# Fitting a helical minibinder to the loops of a Sphingomonas hydroxylase domain

How does a helix grip a surface built largely from loops, where aromatic rings and aliphatic side chains lie beside exposed backbone and acidic groups? Covering nonpolar surface is generally favorable, but polar groups that lose their water need new partners. That is the problem at this site on an aspartyl/asparaginyl/proline hydroxylase domain-containing protein from Sphingomonas.

The target sequence: MRLPLAFDPAPLVADVEALERGDWTEHFVKQNYDGEWSALPLRAQAGVSHPIQLIYAAPGVTEFVDTVWRARMPGVSAVIDAFACPIRSARLMRLAAGSVIKEHEDLDLDVADGFARIHVPIVTNADVDFRLNGARVAMAPGEAWYLRLADPHSVTNAGNTARVHLVIDLVVNDWLLRQLAG

The starting design, a 91-residue minibinder: DRERRRRRLRRQLIQFRIMFDALRDLFDPDDEEFVEMLVDLMRNLYKNVGIEFSEEIEALIRELLKSKDAFYDYVDSFLQKAMDKVEAESQ

Every structure and binding outcome here is predicted, and none is measured. Each variant is made from and compared with the reference, meaning the best design so far.

## The middle of helix 1 and its neighbor on helix 2

The first variant is R11Y+Q15H+M19Y+L26H. In the starting binder, R11 forms a salt bridge with target D113 and rests on target L107, while Q15 meets target P59, L107 and D108. Binder M19 lies against target F28, Y56, A58 and P59, and L26 grazes target F28 and I52.

The modelled interaction gets far weaker, and the binder can no longer be placed reliably. A lost salt bridge or a crowding tyrosine could be responsible, but the four mutations cannot be separated.

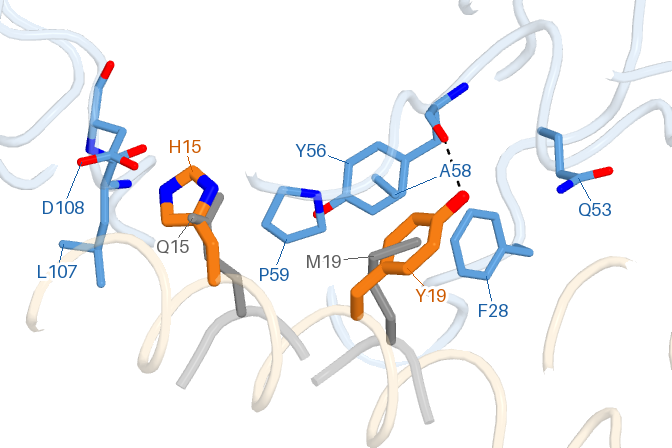
Binder mutations M19Y and Q15H, with old side chains in gray and new ones in orange, near target F28, Y56, P59 and L107 in blue. In every panel, a dashed line is a polar contact in that particular model; a bond that most other predictions lack is treated as absent in the text.

On helix 2, M37R replaces a methionine that nestles against target H50, I52 and Q53. This is predicted to diminish binding sharply, and no dependable arrangement emerges. Arginine is also long and flexible, but its charged tip is probably costly to bury beside the target's isoleucine.

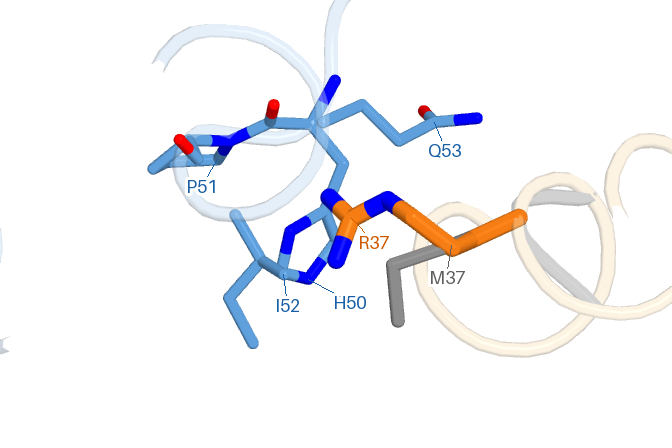
M37R, laid onto the reference's pose, beside target H50, I52 and Q53.

M37Y offers the same three target residues an aromatic ring in place of methionine. The variant is expected to be a much weaker binder, and its placement is uncertain. Since tyrosine is neutral, charge cannot explain both results. More likely, this patch prefers a slim, nonpolar side chain.

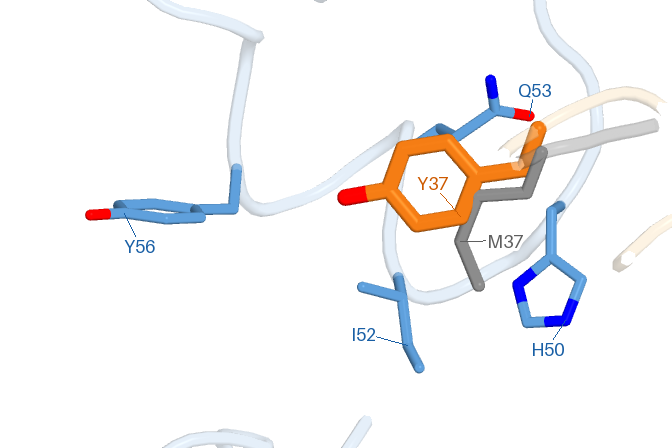
M37Y with target H50, I52, Q53 and Y56.

Back on helix 1, M19L changes the methionine that spans target F28, Y56, A58 and P59. The mutation is expected to reduce affinity. Leucine keeps the two aromatic partners but loses target A58 and P59, suggesting that its shorter, branched chain lacks the reach to cover the whole patch.

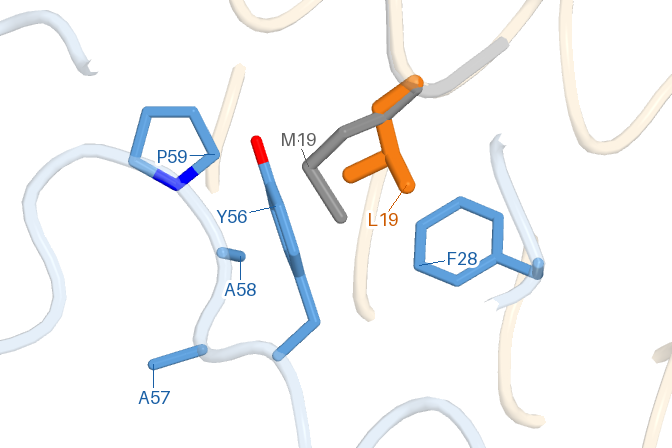
M19L among target F28, Y56, A58 and P59.

Q12I+M19W+L23V+F34E alters that methionine along with three other binder residues. Q12 touches target P59, L23 sits against target F28 and I52, and F34 just brushes target H50. The combination is far inferior by the score and yields no trustworthy complex. Tryptophan may be too bulky or valine too short, though no single mutation can be blamed.

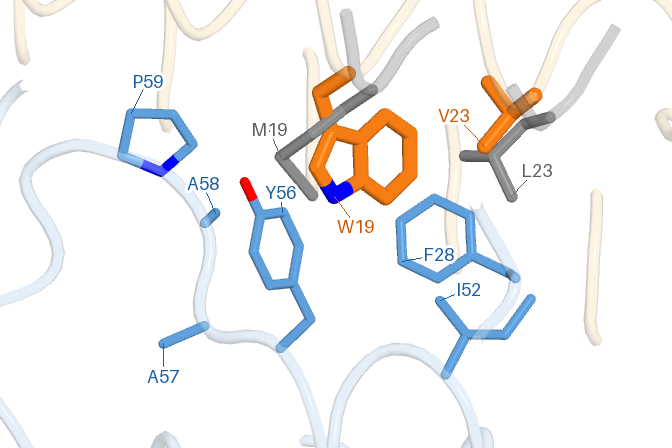
M19W and L23V near target F28, I52, Y56 and P59.

## Where helix 1 passes target F28 and V29

A22V adds two methyl groups to a binder alanine that contacts target F28 and V29. The modelled interaction gets weaker, and the binding geometry becomes uncertain. Valine branches right beside the backbone, so it may hold the helix away from this loop.

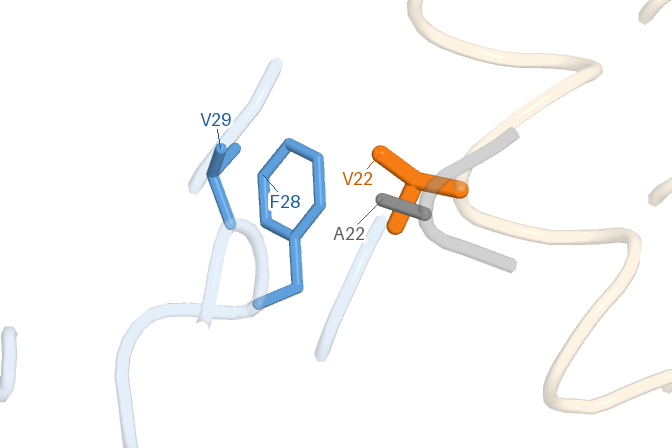
A22V opposite target F28 and V29.

A22G removes the methyl group with which alanine touches those same residues. This is predicted to boost binding greatly, and the variant becomes the reference.

Glycine itself only skims target F28 and Q31. Elsewhere on the binder, I18 now reaches target V29, and Q15 gains a hydrogen bond to target Y56 while losing contact with target L107. Glycine usually destabilizes a helix, but here the extra room probably lets its neighbors settle more favorably. That would fit the order of glycine over alanine over valine.

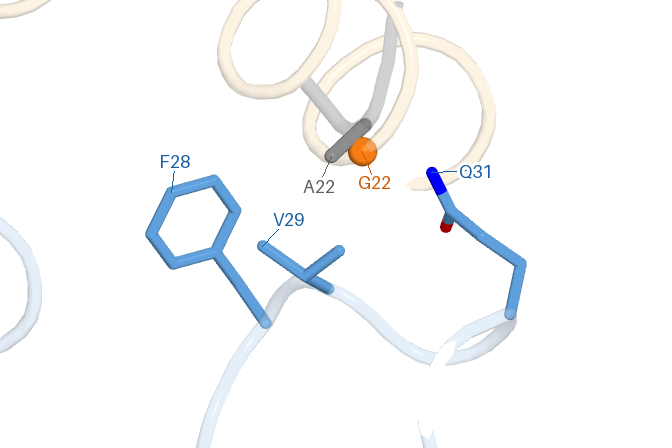
A22G with target F28, V29 and Q31.

## The target's P59 loop and the polar rim

With G22 in place, F16P swaps out a helix 1 phenylalanine that leans on target P59. The result is expected to be a far weaker binder, with no well-defined position on the target. Proline lacks the backbone NH that helical hydrogen bonding needs, so it probably distorts the helix as well as removing the aromatic contact.

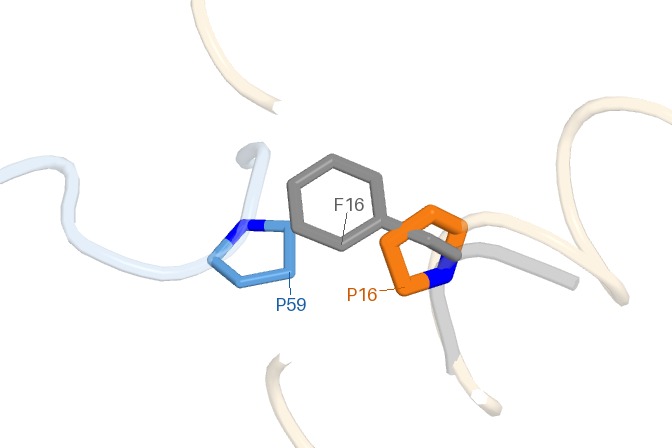
F16P next to target P59.

F16W+D40I+N48D+L65A spans three helices. Binder F16 touches target P59, D40 hydrogen-bonds to target Q53, and N48 hydrogen-bonds to the backbone of target P59. L65, on the binder's third helix, has no lasting target contact.

Together the mutations are expected to reduce affinity severely, and the model gives no reliable complex. Isoleucine's side chain cannot hydrogen-bond, and aspartate lacks asparagine's donor group. Either could matter, as could the larger ring or altered packing within the binder.

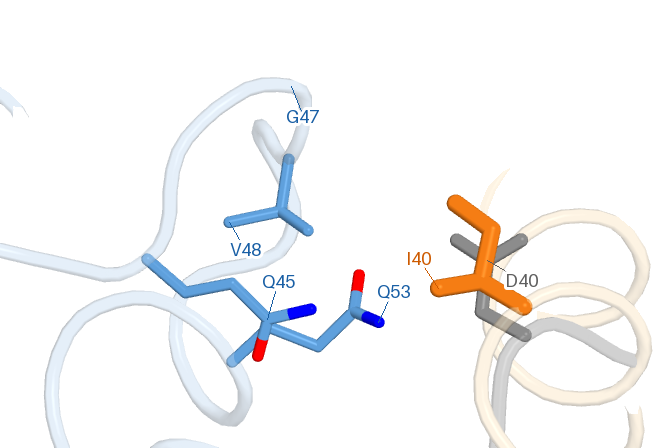
D40I near target Q45, V48 and Q53.

Next comes R8I+R11H+D40S+N44Q. In the reference, both arginines form salt bridges with target D113, and R11 also touches target L107 and hydrogen-bonds to its backbone. Binder D40 bonds to target Q53, and N44 rests on target A58. The modelled interaction gets stronger, so all four mutations join G22 in the new reference.

Much is preserved: I8 still touches target D113, H11 keeps both interactions with target L107, and S40 retains the bond to target Q53. The longer Q44 reaches target V61 as well as A58. Meanwhile, binder R7 takes up a salt bridge with target D113, and binder R4 contacts that aspartate and bonds to its backbone. The gain may come from broader coverage with the polar partners still satisfied, but it belongs to the set as a whole.

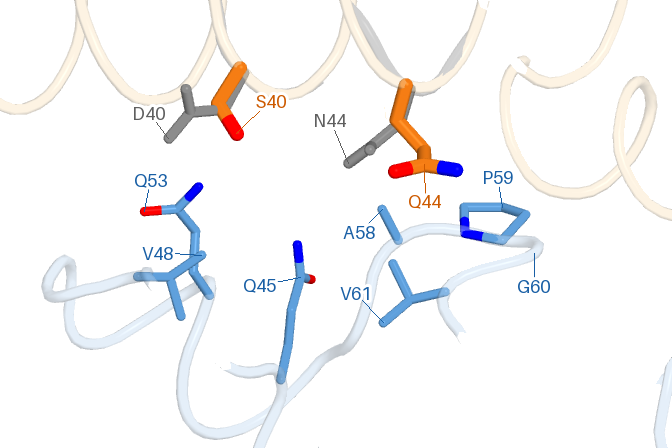
N44Q and D40S with target Q53, A58, P59 and V61.

## Across the face of both helices

R4K+I18F+M37Y+N48Y changes four separate binder contacts: R4 with target D113, I18 with target V29, M37 with the patch around target I52, and N48 with the backbone of target P59. By the score, this variant is greatly inferior, and its docking is unresolved. M37Y was very damaging alone, which makes it a likely contributor.

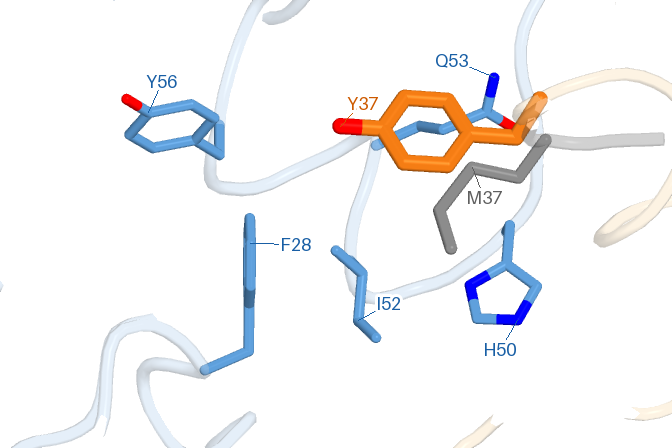
M37Y beside target F28, H50, I52, Q53 and Y56.

In F16R+M19L+G22A+S40N, the outgoing F16 and M19 both touch target P59, G22 lies near target F28, and S40 bonds to target Q53. The set is predicted to diminish binding steeply, leaving no convincing bound structure. It reverses the helpful glycine mutation and repeats the unfavorable leucine, so the roles of the other two changes remain unknown.

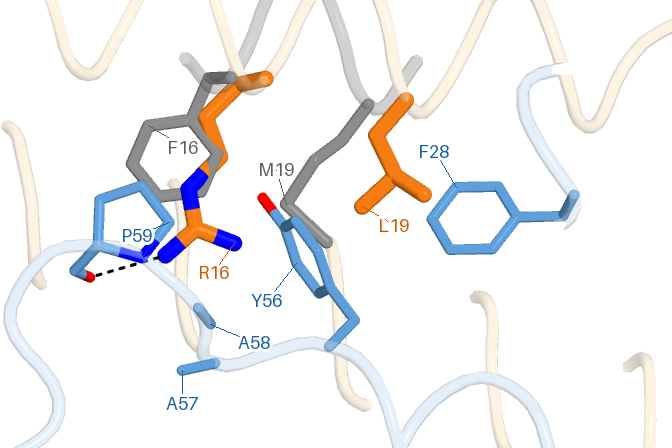
M19L and F16R near target F28, Y56, A58 and P59.

M37F+S40R+Q44G+N48D rewrites helix 2, where M37 and S40 meet the region around target Q53, Q44 covers target A58 and V61, and N48 bonds to target P59. The modelled interaction gets much weaker, with no clear placement. Added bulk at binder positions 37 and 40, a deleted side chain at 44 and a lost donor at 48 are all plausible causes.

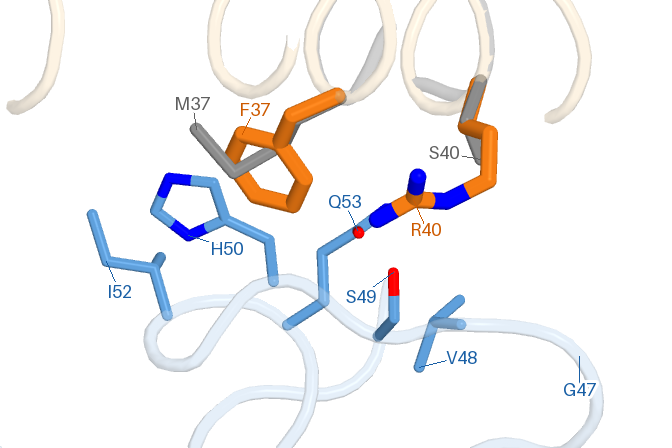
M37F and S40R, laid onto the reference's pose, with target V48, H50, I52 and Q53.

## The first half of helix 1

R4A+R6L+F16Y+I57V changes binder R4, which engages target D113, and F16, which rests on target P59. Binder R6 and I57 make no consistent contact with the target. Predicted binding is essentially unchanged, and the reference stays.

Tyrosine keeps the contact with target P59 and adds a hydrogen bond to its backbone. However, A4 lets go of target D113, and binder L41 loses target A58. Gains and losses may cancel, or each may simply be small.

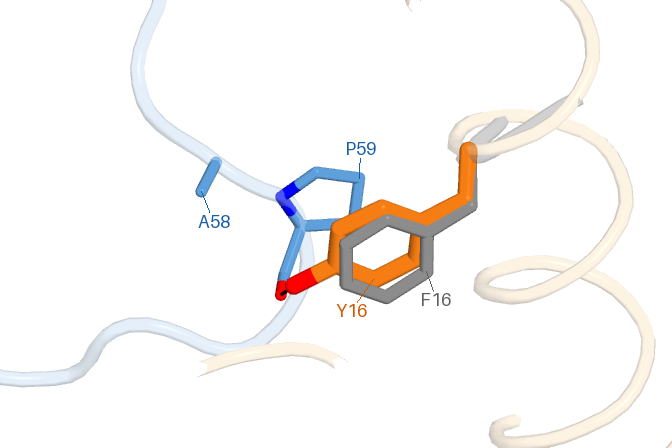
F16Y beside target A58 and P59.

Q15E puts a negative charge on a binder side chain that, in the current reference, touches target P59. Expected affinity stays about level, so the mutation is not kept. Glutamate holds that contact and hydrogen-bonds to target Y56, but it also sits close to target D106 and D108. Repulsion from those acids probably offsets the bond.

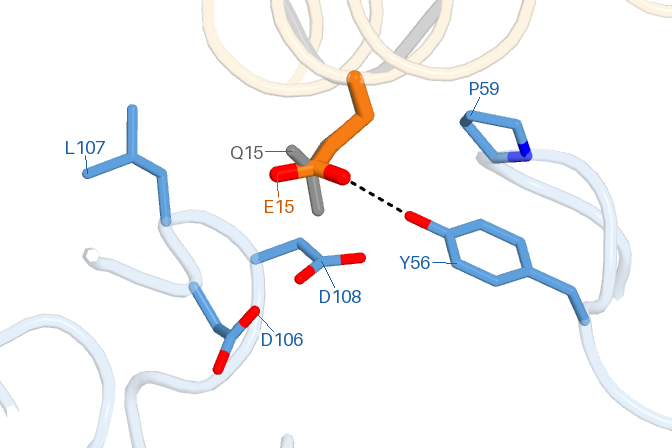
Q15E among target Y56, P59, D106 and D108.

## The whole interface

The best design carries R8I+R11H+A22G+D40S+N44Q and is expected to be a far stronger binder than the start.

Its sequence: DRERRRRILRHQLIQFRIMFDGLRDLFDPDDEEFVEMLVSLMRQLYKNVGIEFSEEIEALIRELLKSKDAFYDYVDSFLQKAMDKVEAESQ

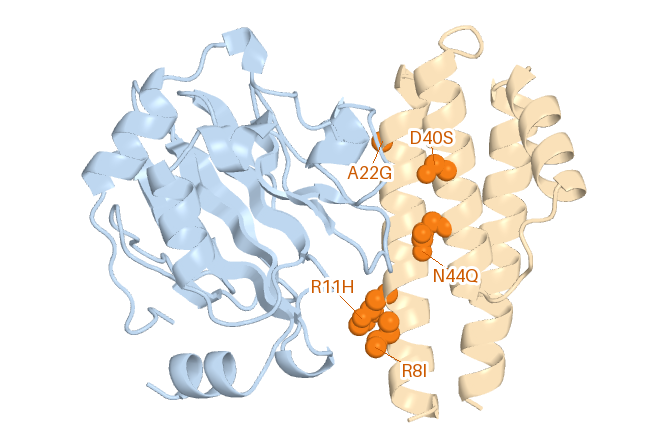
The final complex, with the target in pale blue, the binder in pale orange and the side chains that differ from the start as orange spheres.

The predictions favor two flexible, nonpolar anchors on the binder: M19 across target F28, Y56, A58 and P59, and M37 against target H50, I52 and Q53. They also favor glycine at binder position 22, where the helix passes target F28 and V29.

Around that center, the preferred binder keeps an aromatic ring at 16 against target P59, a hydrogen-bond donor at 48 for that proline's backbone, and a small polar residue at 40 for target Q53. Glutamine at 44, histidine at 11 and arginines near target D113 also fit, though their support comes only from combined mutations.

The predictions argue against leucine at 19, charged or bulky residues at 37, larger side chains at 22 and proline at 16. An acid at 15, close to the target's own aspartates, brings no computed benefit even when it makes a hydrogen bond.